The target was an HPr family phosphocarrier protein from Planctomycetota.

Target sequence: MAAAPPPIREVELELGNRHGLHLRPATRFAQEAMRWKSEVRVSADGTEVNGKSILMLTSLAAERGTRLRVRAEGEDAADCLAALEALVRSRFGEEPPSAAGETSPAGGA

Starting minibinder sequence: DSAVMRLFRRELGPEDFRLLEKAGGFVPRLGEDEEDLEEYVRLVEGELFRLLSKYFSEEEAKELVEAFKEYLREVWRAAR

Modelled complex:
């Protein structure tokens, strides 16, 4: 009996948020990925890392405009990837540079 | 140049060493707010401990996590 390979889904996403895979976005991405059973891999510029690891995600040093390949592998891969895609497309809850990056007192950062 | 990084270069597997080296490279991107540095250090501490525990005893890994955190602080300060 050959075990069926787990479902694999992949999407290419462009980082649109001001600071790219900075600490907060990387944390949110990893936390979302951890909610799913699928393995998650994230690639930028030929480097692939574990998408459930804050340490590895920040190590990509991916900036705004970087194209990430996000691959999910597992029984819930489609839903996992859809959630991660939504997170990236919503810019991790950050506003474009003209709004969110300037709204807290500058000392708040 | 850092003593803790020289130790890690000798003792860790190459993928794990490279990961810690890249963490050092990321830290200058955190900007000038020391609170962001301390948040990063806090958020990755558990991952660091698990990584180092592959190579060192629990007590040694705890000490080395603290040494690596201080290395990261030195890198951050140098980038200021």
């Amino acid at each position: 009996m050959a075990a069926a390979p787990p479902p694999i889904r992949e999407v290419e996403l462009e980082l649109g948020n001001r600071h790219g895979l900075h600490l907060r976005p990387a944390t949110r991405f990893a936390q979302e990925a951890m909610r799913w059973k699928s393995e998650v891999r994230v690639s930028a510029d030929g480097t692939e890392v574990n998408g459930k690891s804050i340490l590895m995600l920040t190590s990509l040093a991916a900036e705004r405009g970087t194209r990430l390949r996000v691959r999910a592998e597992g029984e819930d891969a489609a839903d996992c990837l859809a959630a991660l895609e939504a997170l990236v497309r919503s810019r991790f809850g950050e506003e474009p540079p003209s709004a969110a990056g300037e709204t807290s007192p500058a000392g708040g950062a | 140049d850092s003593a803790v990084m020289r130790l890690f270069r000798r003792e860790l597997g190459p993928e794990d060493f490279r990961l810690l080296e890249k963490a050092g490279g990321f830290v200058p991107r955190l900007g000038e707010d020391e609170e962001d540095l301390e948040e990063y250090v806090r958020l990755v501490e558990g991952e660091l401990f698990r990584l180092l525990s592959k190579y060192f005893s629990e007590e040694e890994a705890k000490e080395l996590v603290e040494a690596f955190k201080e290395y990261l602080r030195e890198v951050w300060r140098a980038a200021r």

Every structure and binding outcome described here was predicted by computation, not measured.

The F26N+V44F mutant was predicted to leave the binder far less able to bind the target. In the starting design, binder F26 in helix 2 lay against target T58, and binder V44 in helix 3 against target I54 and L55. The mutant had no reliable placement on the target. Losing the aromatic ring or crowding the valine's space could each have been responsible.

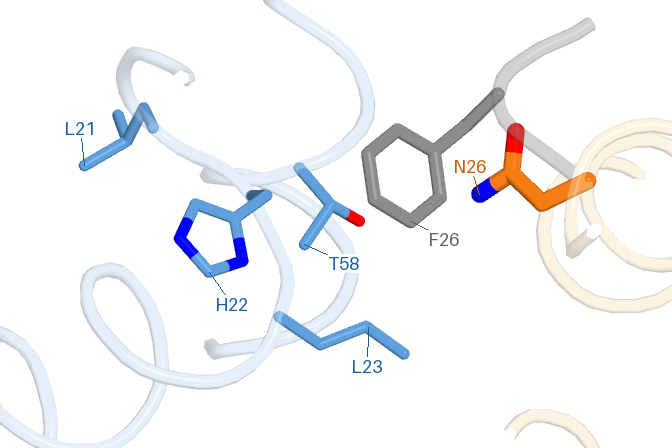
F26N near target L21, H22, L23 and T58, with the old side chain in gray, the new one in orange and target residues in blue. These views use one predicted model apiece and draw its polar contacts as dashes; the text follows the consensus of the predictions, so the two can differ.

With Y40W+E47K, the binder's modelled hold on the target loosened sharply, and its position became uncertain. In helix 3, binder Y40 had rested on target L23 and T58, while binder E47 hydrogen-bonded to target S53 and the backbone of I54 and L55. A carboxylate suits backbone NH groups at the start of a helix, whereas lysine cannot accept their hydrogen bonds. The larger tryptophan may also have fitted poorly.

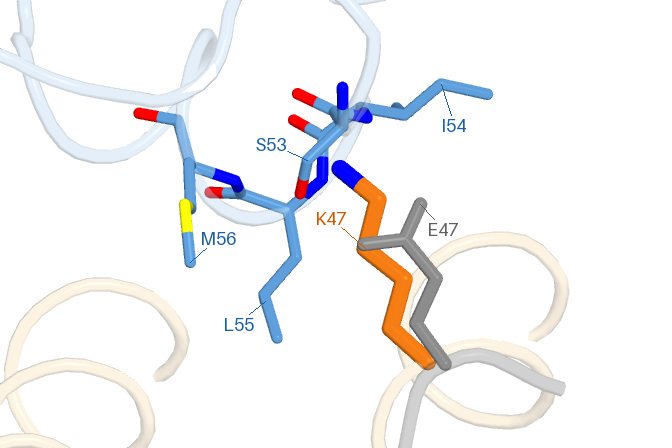
E47K, laid onto the earlier design's pose, near target S53, I54, L55 and M56.

F26Y+D36E left the predicted hold tighter than in the starting design, and became the best design so far. Binder Y26 kept the contact with target T58, now lay against target H22, and hydrogen-bonded to H22 and the backbone of target L23. Binder E36 in helix 3 grazed both, where aspartate had grazed only L23. Binder R29 also traded a hydrogen bond to the backbone of target A61 for a salt bridge with target E63. The new hydroxyl plausibly helped, though neither substitution was tested alone.

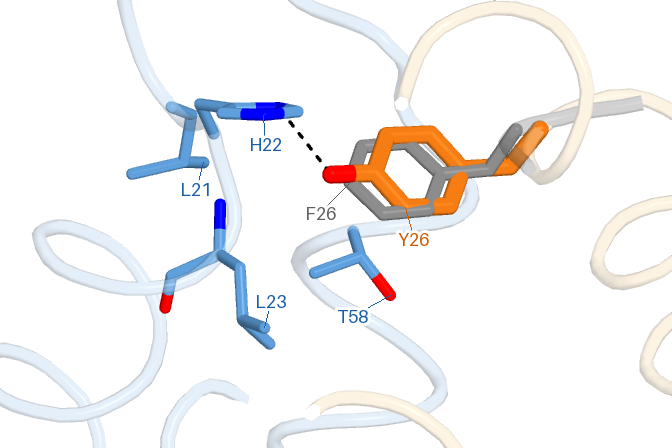
F26Y near target L21, H22, L23 and T58.

The L19I+Y26K mutant was expected to bind far less well than the best design so far. Binder L19 in helix 2 had covered target L55 and M56, and binder Y26 had linked target H22, L23 and T58. No trustworthy complex emerged. Lysine lacks tyrosine's flat ring, and isoleucine branches closer to the backbone than leucine, so either contact may have suffered.

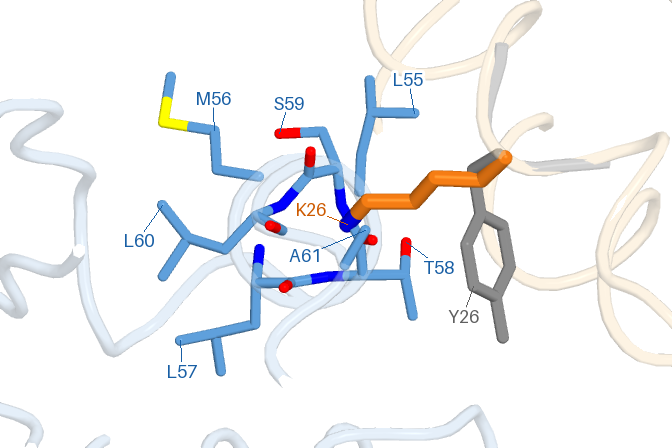
Y26K, laid onto the earlier design's pose, near target residues L55 through A61.

With R50E+K62R, the computed hold tightened, and both substitutions were carried forward. Neither binder position, in helices 3 and 4 respectively, touched the target consistently before or after. The salt bridge from binder R29 to target E63 disappeared, suggesting that it was dispensable. The contacts did not explain the gain.

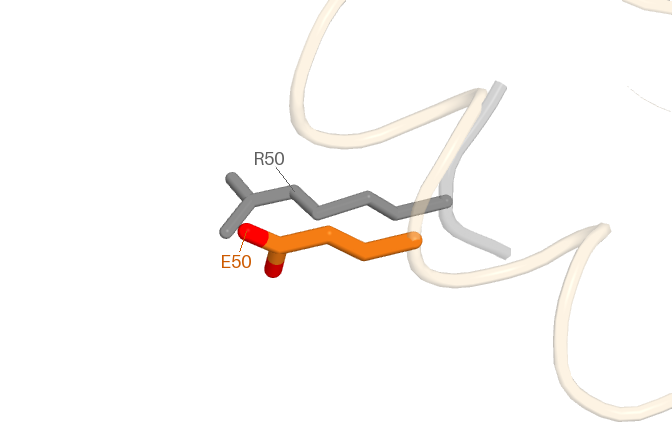
R50E, with no target residue close enough to be drawn.

E39Q+E47H left the predicted hold much looser than in the best design so far, with no dependable binding geometry. Binder E39 in helix 3 had leaned on target L23, a contact that the similarly sized glutamine could in principle keep. Histidine at binder position 47 seemed the likelier problem, since its neutral ring is a poor replacement for a carboxylate beside target S53, I54 and L55.

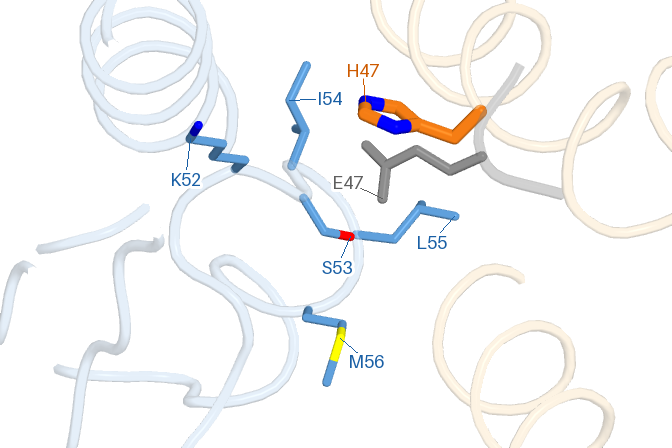
E47H near target K52, S53, I54, L55 and M56.

The L30I+L43V mutant was predicted to be far less able to bind, and could not be docked with confidence. Binder L30, in a loop, had touched target L23, while binder L43 in helix 3 reached target L23, T27 and I54. Both replacements stayed hydrophobic but branched nearer the backbone, and valine was also shorter. This suggested that the patch needed a particular shape and reach as well as nonpolar character.

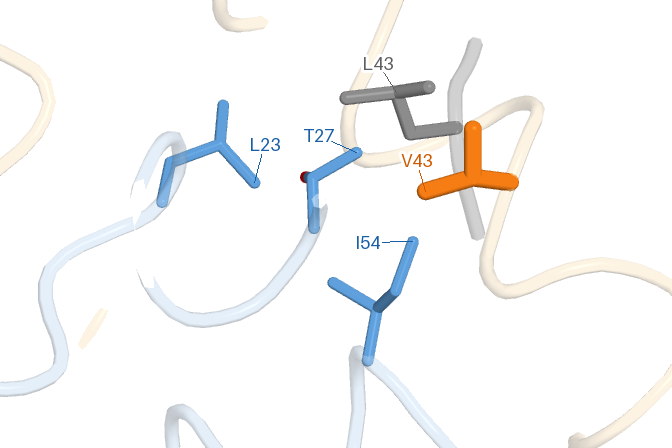
L43V near target L23, T27 and I54.

With A23S+E47R, the modelled hold weakened greatly and no clear arrangement of the two proteins remained. Binder A23 in helix 2 had only brushed target L55, so serine was a modest change. Arginine at binder position 47 put a positively charged hydrogen-bond donor where glutamate had accepted bonds from the target backbone, which was probably the greater disruption.

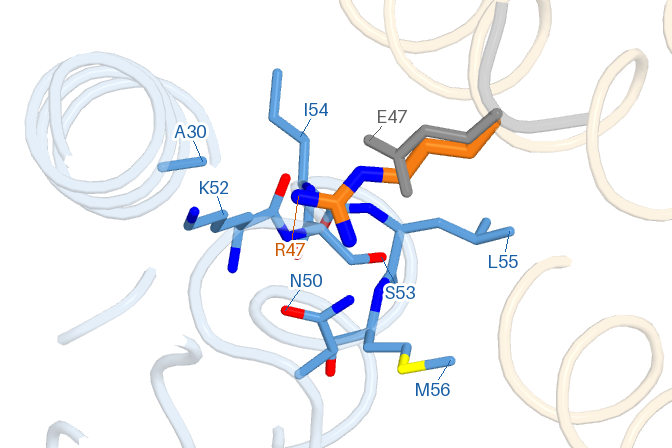
E47R, laid onto the earlier design's pose, near target N50, K52, S53, I54, L55 and M56.

A23R alone left the expected hold far looser than in the best design so far, and the binder's placement was unresolved. Although alanine made little contact with target L55, its small size apparently mattered. A long, charged side chain may have had no room beside that hydrophobic residue.

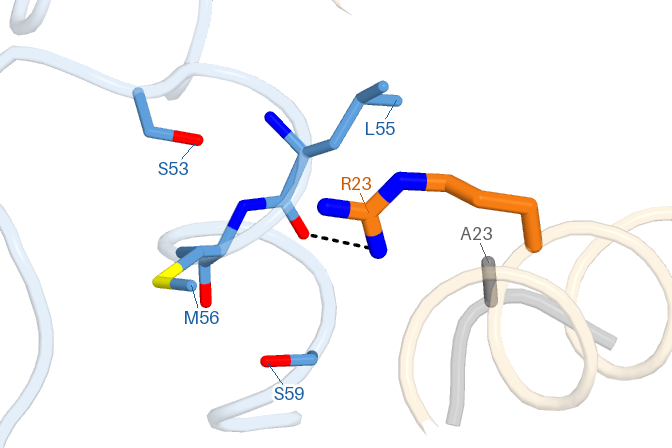
A23R near target S53, L55, M56 and S59.

The L19S+R29E+L30I mutant was computed to bind far less well, with no convincing complex. Binder L19 had lain on target L55 and M56, binder R29 in helix 2 on target A61, and binder L30 on target L23. Serine probably left a hydrophobic patch uncovered, but the charge reversal and the reshaped loop residue could also have contributed.

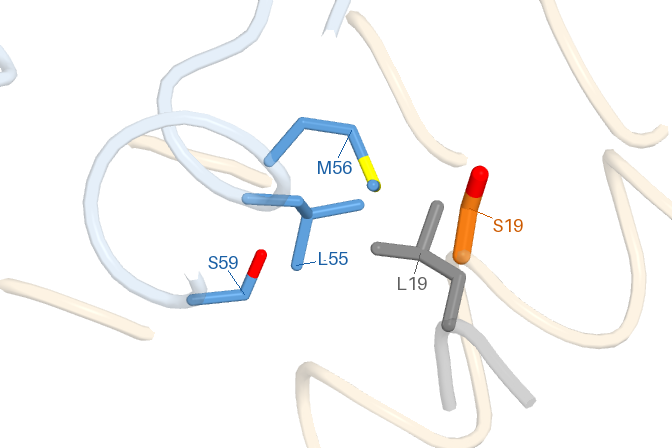
L19S near target L55, M56 and S59.

With E63R, the predicted hold tightened, and this mutant became the best design so far. Binder position 63 in helix 4 had no lasting target contact as either glutamate or arginine. The gain belonged to this substitution, but the contacts did not explain it. An indirect effect on the binder's charge or helix stability was possible.

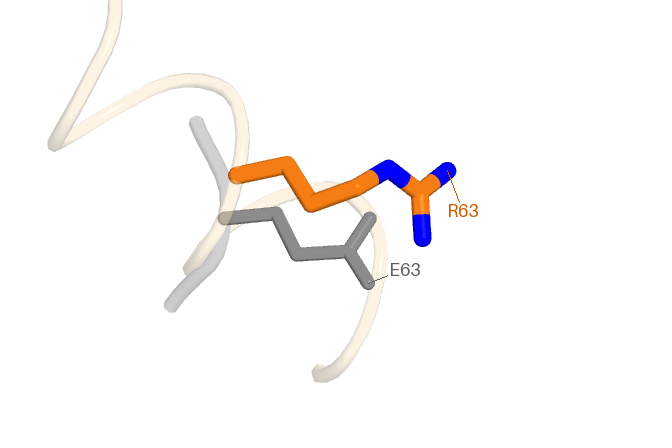
E63R, with no target residue close enough to be drawn.

Y26F+L30R left the modelled hold looser than in the best design so far. Binder residue 26 lost its hydrogen bond to the backbone of target L23 and moved from target T58 to L21, H22 and A61. Binder residue 30 left target L23 for H19 and H22. In helix 2, binder L19 and A23 gained contact with target S59, and binder L20 with target L55. The binder seemed to have shifted, without the new contacts making up for the old.

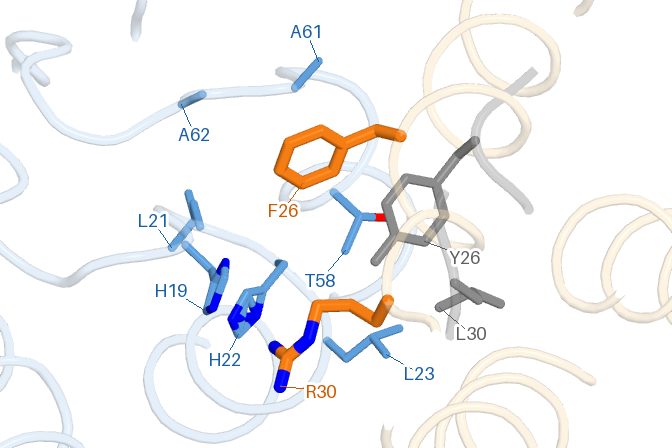
Y26F+L30R near target H19, L21, H22, L23, T58, A61 and A62.

The Y26A+L48A mutant was predicted to be much less able to bind and had no well-defined position on the target. Alanine removed both the ring that met target T58 and the hydroxyl that bonded to the backbone of target L23. Binder L48 in helix 3 had only skimmed target L55, though shortening it might have disturbed the binder's own core.

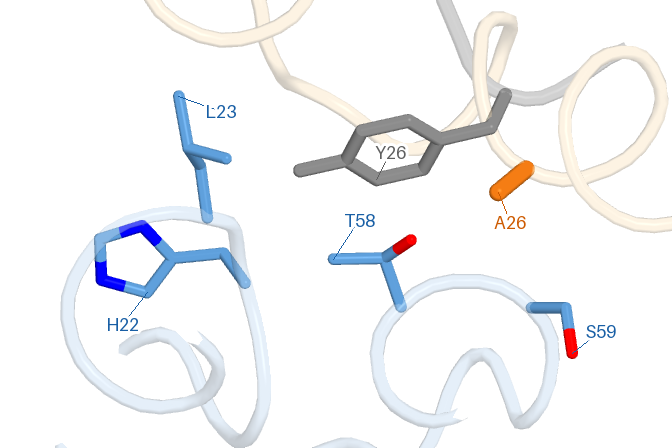
Y26A near target H22, L23, T58 and S59.

With A3P+A23S+Y26F, the computed hold loosened markedly. Binder F26 sat against target H22, L23 and T58 but could not make tyrosine's hydrogen bond. Binder S23 grazed target L55 as alanine had, and binder position 3 in helix 1 remained without steady contact. The missing hydroxyl may have explained part of the drop, while proline and serine, both poorer helix formers than alanine, may have added to it.

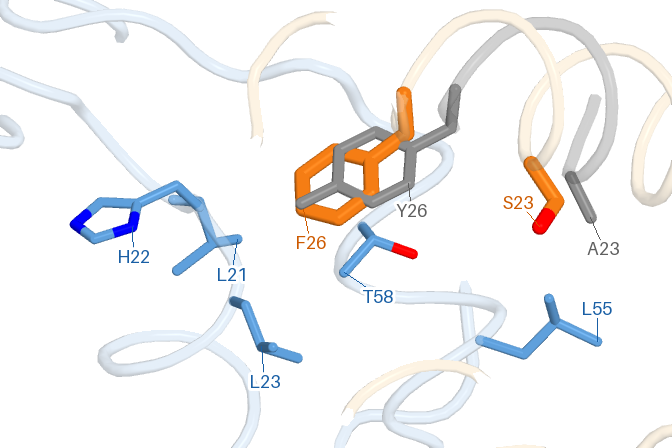
Y26F and A23S near target L21, H22, L23, L55 and T58.

Y26F+E36D+V41L left the predicted hold looser than in the best design so far. Binder F26 kept target T58 but lost the bond to the backbone of target L23. Binder D36 brushed target L23 and R24 instead of H22 and L23, and binder position 41 in helix 3 had no regular target contact either way. Undoing F26Y+D36E thus went with a loss, consistent with that pair's earlier benefit.

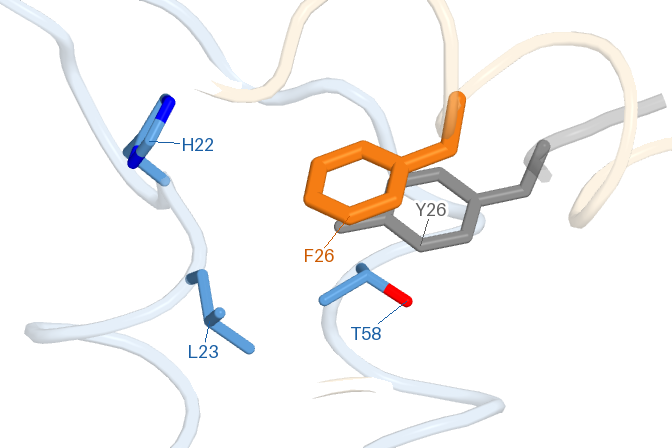
Y26F near target H22, L23 and T58.

The R29V+E47Q mutant was expected to bind far less well, and its docking was unreliable. Binder R29 had by then made only glancing contact with target A61, whereas binder E47 still bonded to target S53, I54 and L55. Glutamine preserves glutamate's length but turns an accepting oxygen into a donor group and removes the charge. The result suggested that shape alone was insufficient there, although valine could also have weakened helix 2.

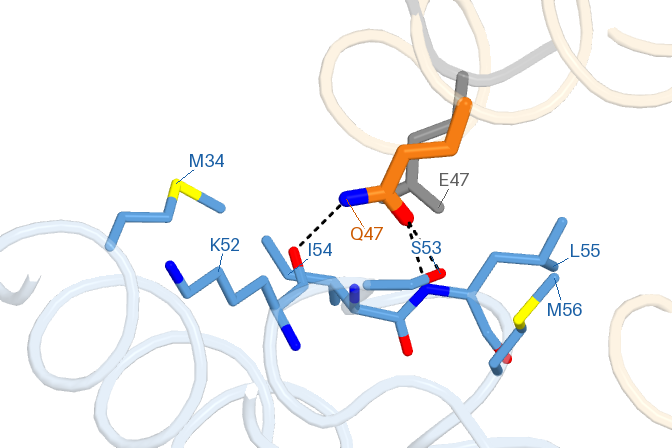
E47Q near target M34, K52, S53, I54, L55 and M56.

With G25A+R29K+V41L, the modelled hold tightened, and all three substitutions were kept. Binder K29 lightly touched target H22 as well as A61, while binder positions 25 and 41 had no consistent target contact before or after. Such a small contact change did not account for the gain. Alanine in place of glycine may have steadied helix 2, but no substitution could be credited individually.

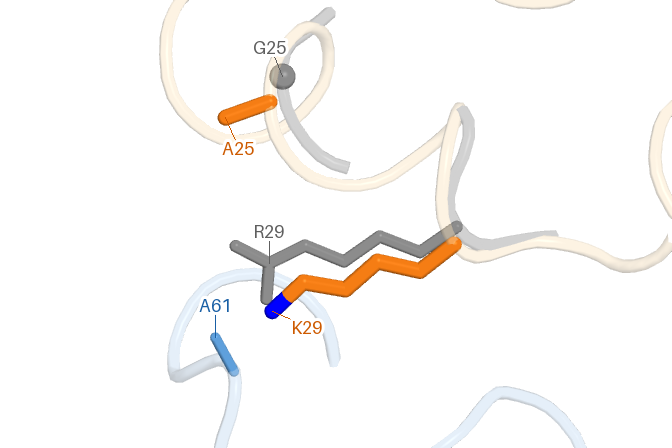
R29K and G25A near target A61.

L19D+E47Q left the predicted hold far looser than in the best design so far, with no credible placement. Aspartate put a charge where binder L19 had covered the nonpolar target residues L55 and M56. Glutamine again removed the carboxylate facing target S53, I54 and L55. Either could have been enough.

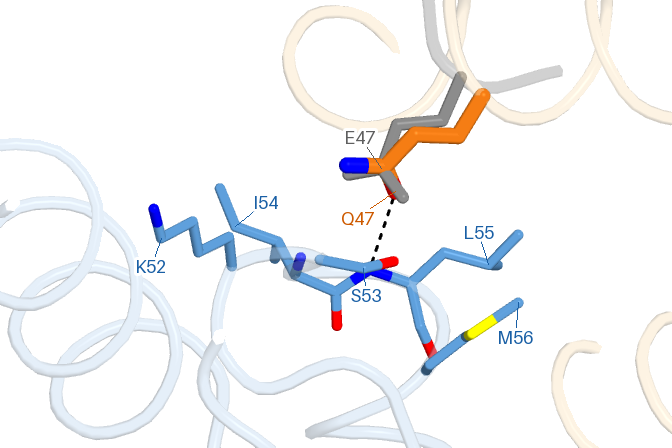
E47Q near target K52, S53, I54, L55 and M56.

The best design overall carried G25A+F26Y+R29K+D36E+V41L+R50E+K62R+E63R. It was predicted to bind far better than the starting design, with a confidently modelled interface.

Final sequence: DSAVMRLFRRELGPEDFRLLEKAGAYVPKLGEDEEELEEYLRLVEGELFELLSKYFSEEEARRLVEAFKEYLREVWRAAR

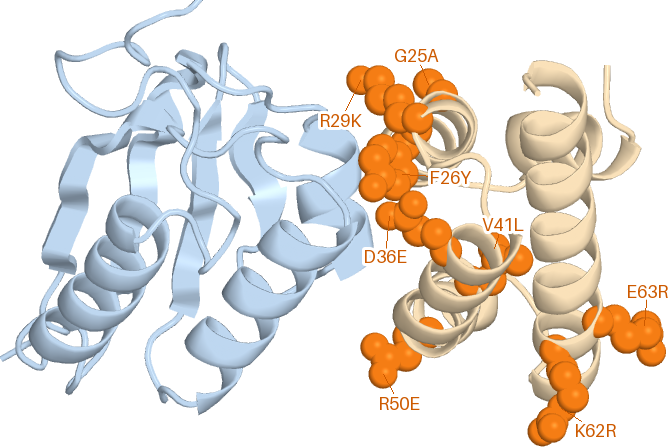
The whole final complex, with the target in pale blue, the binder in pale orange and side chains that differ from the start as orange spheres.

The predictions favored a binder that covered the target's hydrophobic helical surface and formed hydrogen bonds beside it. Binder L19 and V44 met target L55, also reaching M56 and I54 respectively. Binder L30, E39, Y40 and L43 gathered around target L23, with L43 extending to T27 and I54, and binder K22 lay on target S59. Among the polar contacts, the models preferred glutamate at binder position 47, bonding to target S53 and the backbone of I54 and L55. They also preferred tyrosine at 26, with its ring on target T58 and its hydroxyl toward target H22 and the backbone of L23. Binder E36 also bonded to target H22 in the final model.

The predictions argued against a large, charged residue at binder position 23, replacing E47 with a neutral or positive residue, removing the hydroxyl or ring of Y26, and reshaping L19, L30, L43 or V44. Only the first was shown by a lone substitution, with the others inferred from combined mutants. Positions outside the interface also mattered in the models, most clearly arginine at binder position 63.